Researcher: What surface does this antibody Fv cover on its target, a DUF3793 family protein from Roseburia? Here are the starting sequences.

Target: MSQEVYEMITRLDRERIETHLVVQCAPMISGMKVSNLLNVEKKLAPQMKQVLERSGISYYLLLESEDKATFLVYREDGLKAYLMQDRVCQSMKSFGYESLDLSDVLSRFQKRYADCMEQIAEFPHEMGLLLGYPVEDVEGFIENKGHNYLYAGYWKVYGHVEEKKALFNRYEEARKVLIQLLASGRSVSEMAACYA

Starting design: VH: EVQLLESGGGVVQPGGSLRLSCAASGFTLKYSNMNWVRQAPGRGLEWVSAIEAGDSYTYYADSVKGRFTISRDNSKNTLYLQMNSLRAEDTAVYYCAKLRFYGGPFLGGYYIDYWGQGTLVTVSS VL: DIVMTQSPLSLPVTPGEPASISCRSSQSLLLDGGLVGLDWYLQKPGQSPQLLIYLEWNRFSGVPDRFSGSGSGTDFTLKISRVEAEDVGVYYCMQSLQLPYTFGQGTRLEIK

Modeller: The light chain lies against the target's N-terminal helices, around Y6, R14 and H20. The heavy chain covers the loop around Q119 and another bearing K145 and H147, while CDR-H3 reaches the aromatics F123, Y133 and F141. Numbering is sequential along each chain, with no antibody scheme. All structures and changes in binding here come from computation, not measurement.

Researcher: The first trial is light V36P, in CDR-L1. What happens?

Modeller: It gives a predicted loss. Proline rests against target Y6 as valine does, and light G69 adds a backbone hydrogen bond to target R14, so the contacts don't explain the result. Proline may strain the loop. The starting design remains the current lead.

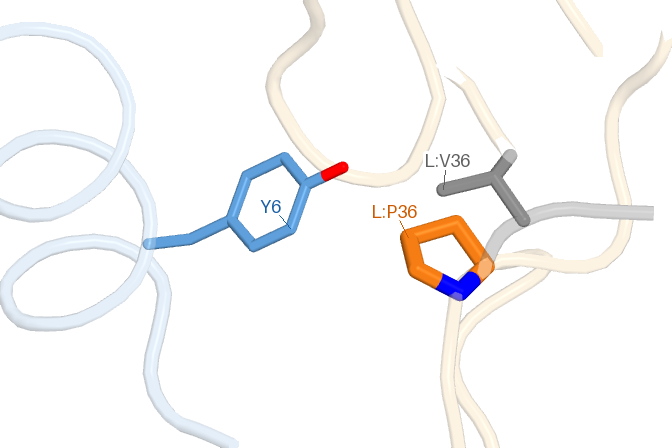
Light V36P beside target Y6, with the old side chain gray, the new one orange and the target's residues blue. Only one of the repeated predictions is pictured each time, with dashes for its possible hydrogen bonds; a bond that most other predictions lack is treated as absent in the text.

Researcher: What about heavy Y57S, in CDR-H2?

Modeller: Predicted binding is essentially unchanged. Tyrosine lies against target H147, whereas the small serine only grazes it, suggesting that this ring contact contributes little. The current lead keeps tyrosine.

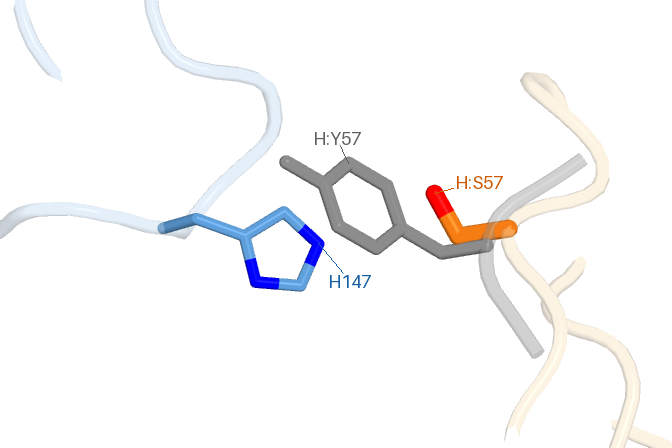
Heavy Y57S beside target H147.

Researcher: How does heavy L107I, in CDR-H3, fare?

Modeller: That is a predicted gain, and it joins the current lead. Leucine makes no consistent contact with the target, while isoleucine brushes target Y133, Y154 and W155. Such faint contacts hardly explain the gain. Isoleucine branches closer to the backbone, which may help hold the loop in a useful shape.

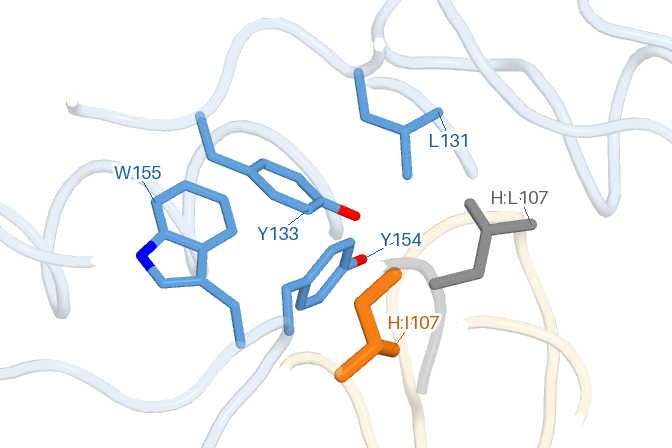
Heavy L107I with target L131, Y133, Y154 and W155.

Researcher: And light L30F, in CDR-L1?

Modeller: The prediction is a loss, so leucine stays. In the current lead it sits against target M1, and phenylalanine extends that contact to S2 and Y6. Touching more residues need not mean fitting better, and the rigid ring may sit awkwardly against the target's N-terminus.

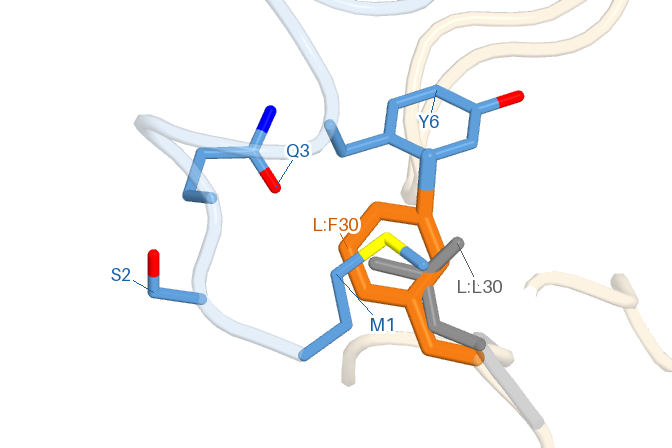
Light L30F with target M1, S2, Q3 and Y6.

Researcher: What does light W57S do in CDR-L2?

Modeller: It brings a predicted loss and is dropped. Tryptophan lies against target R14 and H20, while serine has no lasting contact. A broad aromatic face suits arginine's flat, charged end and histidine's ring, and removing that face probably accounts for the loss.

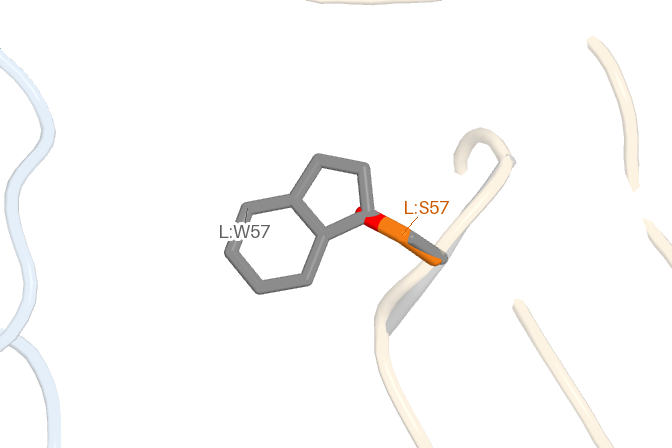
Light W57S, with no target residue near enough to be drawn.

Researcher: How about heavy S32K, in CDR-H1?

Modeller: Here there is a predicted loss. Serine hydrogen-bonds to target Q119, and lysine merely leans against it. The short hydroxyl side chain seems to meet its partner at a distance that the long lysine cannot match. The current lead retains serine.

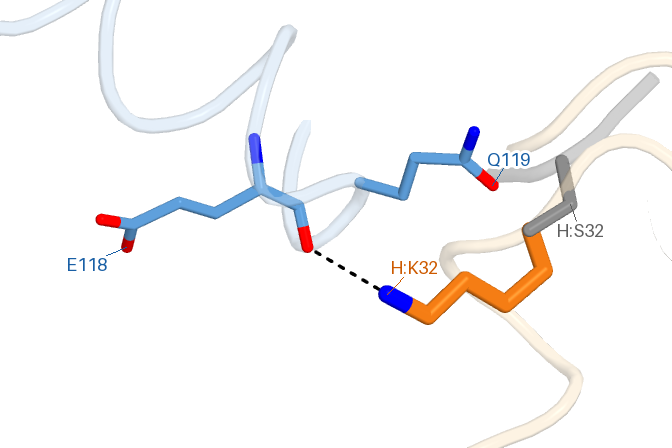
Heavy S32K beside target E118 and Q119.

Researcher: In the same loop, what comes of heavy T28I?

Modeller: A predicted gain, which is carried forward. In the current lead, threonine only skims target Q119. With isoleucine, the two backbones form a hydrogen bond, also seen in the starting design, and the side chain settles against target I120. Isoleucine keeps threonine's branched shape but offers more nonpolar surface, which plausibly anchors the loop on I120 and steadies that bond.

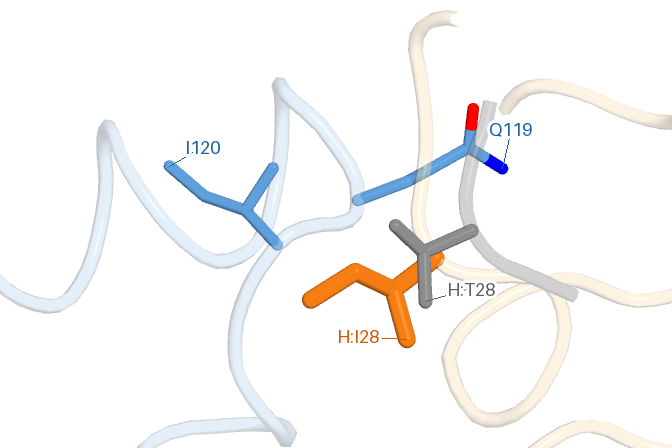
Heavy T28I beside target Q119 and I120.

Researcher: Back in CDR-L1, what is the result of light L30Q?

Modeller: There is no clear predicted change, although the binder shifts on the target. Leucine now touches target M1, Q3 and Y6, whereas glutamine lies against Y154 and hydrogen-bonds to R175.

In the shifted pose, heavy Y59 bonds to the backbone of target K145 and contacts H147, and heavy F101 meets target F123. Meanwhile heavy I28 loses its hold on target Q119 and I120, and heavy E52 loses its bond to target H147. These trades may roughly cancel, and the current lead keeps leucine.

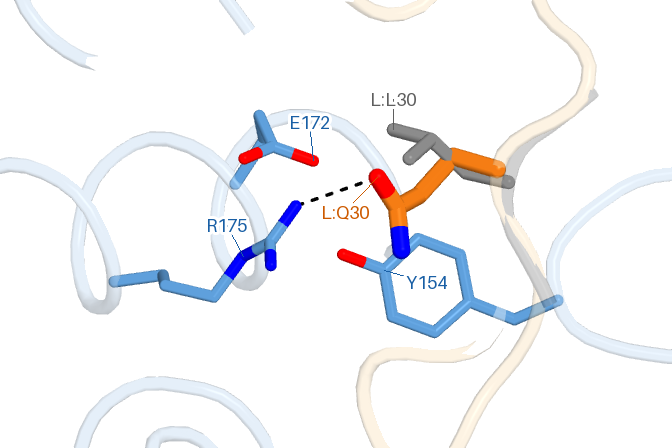
Light L30Q with target Y154, E172 and R175.

Researcher: What about heavy F106Y, in CDR-H3?

Modeller: This mutation yields a predicted gain and enters the current lead. Phenylalanine nestles among target F123, Y133 and F141. Tyrosine preserves all of that, also touches G128, and hydrogen-bonds to H125. The likely advantage is that its hydroxyl finds a polar partner while its ring stays in the aromatic pocket.

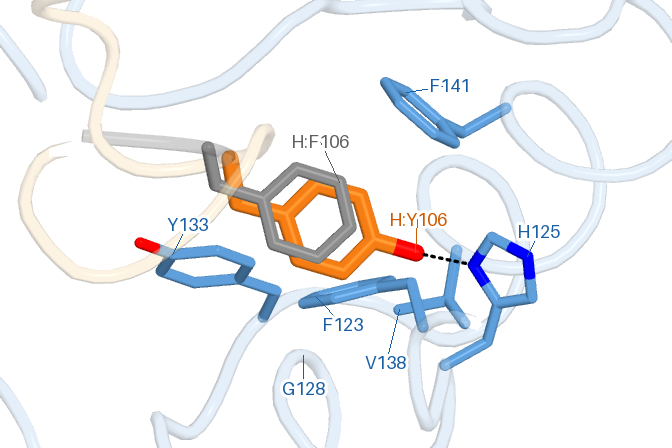
Heavy F106Y among target F123, H125, G128, Y133, V138 and F141.

Researcher: How does light G34L, in CDR-L1, turn out?

Modeller: The predicted loss is large, so glycine stays. It sits just within reach of target M1, I9, V23 and R175. Leucine presses against V23, but its neighbours rearrange. Light L30 leaves target M1, and light D32 trades its bond to the M1 backbone and its contact with target G153 for a salt bridge to R175. The loop probably needs glycine's small size or backbone freedom to fit here.

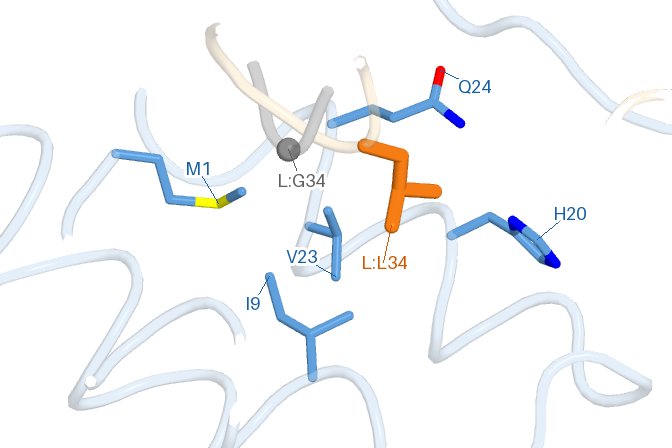
Light G34L with target M1, I9, H20, V23 and Q24.

Researcher: And heavy Y102P, in CDR-H3?

Modeller: It comes out as a predicted loss and is not kept. Tyrosine rests on target N39, while proline only brushes M117. Further along the loop, heavy P105 exchanges target F141 for Y133, and heavy Y106 loses target F123. Both the missing ring and proline's constraint on the backbone could contribute.

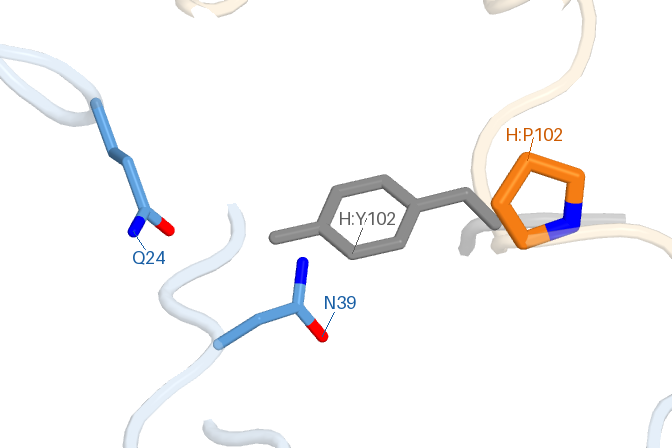
Heavy Y102P with target Q24 and N39.

Researcher: What follows from heavy R100Y, in that same loop?

Modeller: A predicted loss, leaving arginine in place. Both residues hydrogen-bond to the backbone of target M117, so the visible differences lie elsewhere. Heavy P105 loses contact with target F141, and light R59 loses its backbone bond to target K68. The stiffer tyrosine may disturb how the surrounding loops sit.

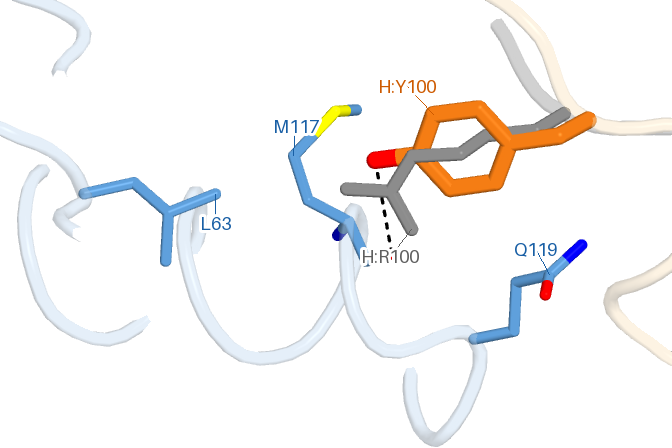
Heavy R100Y with target L63, M117 and Q119.

Researcher: What does heavy P105L do in CDR-H3?

Modeller: It causes a large predicted loss, and the current lead keeps proline. Proline fits against target F123 and F141. Leucine retains F123 and reaches M127, G128, L131 and Y133, but gives up F141. Despite the wider contact, it lacks the ring that restrains the backbone, and that restraint probably shapes the loop tip for this pocket.

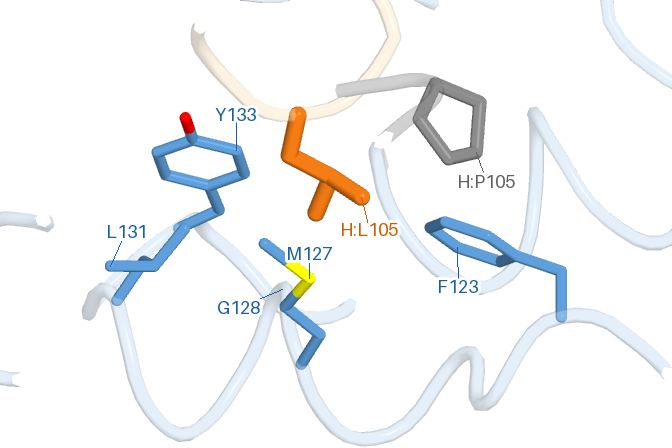
Heavy P105L among target F123, M127, G128, L131 and Y133.

Researcher: How does heavy G103V, also in CDR-H3, compare?

Modeller: Predicted binding stays about level. Glycine lightly touches target L37, Y113, M117 and M127. Valine sits firmly against L37 and makes a backbone hydrogen bond to Y113, but heavy R100 loses its bond to the target M117 backbone. The effects appear to offset each other, and glycine remains.

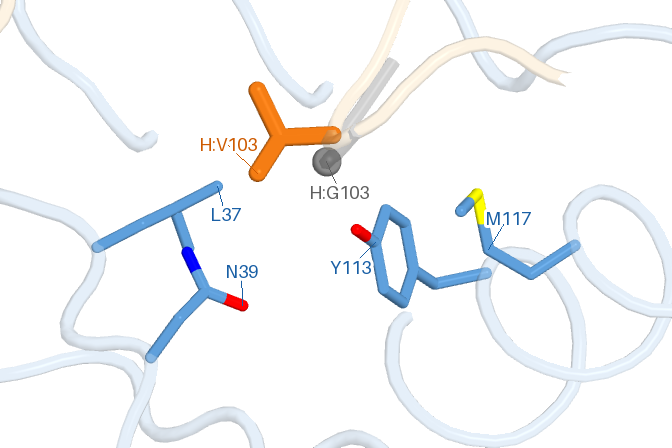
Heavy G103V with target L37, N39, Y113 and M117.

Researcher: Which design is best overall?

Modeller: The one carrying heavy T28I, F106Y and L107I, with the light chain unchanged. It shows a large predicted gain over the start, and its interface is modelled with confidence. In this complex, heavy I107 lies against target L37.

Final design: VH: EVQLLESGGGVVQPGGSLRLSCAASGFILKYSNMNWVRQAPGRGLEWVSAIEAGDSYTYYADSVKGRFTISRDNSKNTLYLQMNSLRAEDTAVYYCAKLRFYGGPYIGGYYIDYWGQGTLVTVSS VL: DIVMTQSPLSLPVTPGEPASISCRSSQSLLLDGGLVGLDWYLQKPGQSPQLLIYLEWNRFSGVPDRFSGSGSGTDFTLKISRVEAEDVGVYYCMQSLQLPYTFGQGTRLEIK

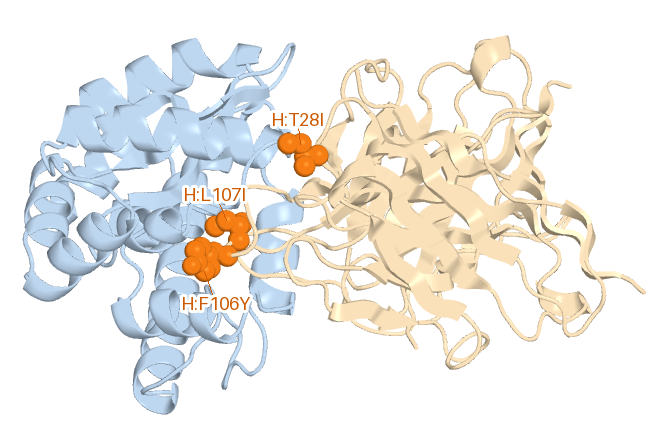
The whole final complex, with the target pale blue, the binder pale orange and the side chains that differ from the start as orange spheres.

Researcher: So what does this target want from a binder?

Modeller: At the target's aromatic pocket, the predictions favor a rigid proline at heavy 105, a tyrosine at heavy 106 that can bond to target H125, and isoleucine at heavy 107. Along the target's Q119 loop, they favor a branched nonpolar side chain at heavy 28, a short hydrogen-bonding one at heavy 32, and arginine at heavy 100. Aromatic rings are preferred at heavy 102, against target N39, and at light 57, against target R14 and H20.

Heavy 57 tolerates serine, heavy 103 valine and light 30 glutamine, without predicted benefit. The predictions argue most strongly against leucine in place of light G34 or heavy P105, and also against proline at light 36 or heavy 102 and phenylalanine at light 30. Overall, they favor modest changes that improve the local fit while preserving the shape of the loops.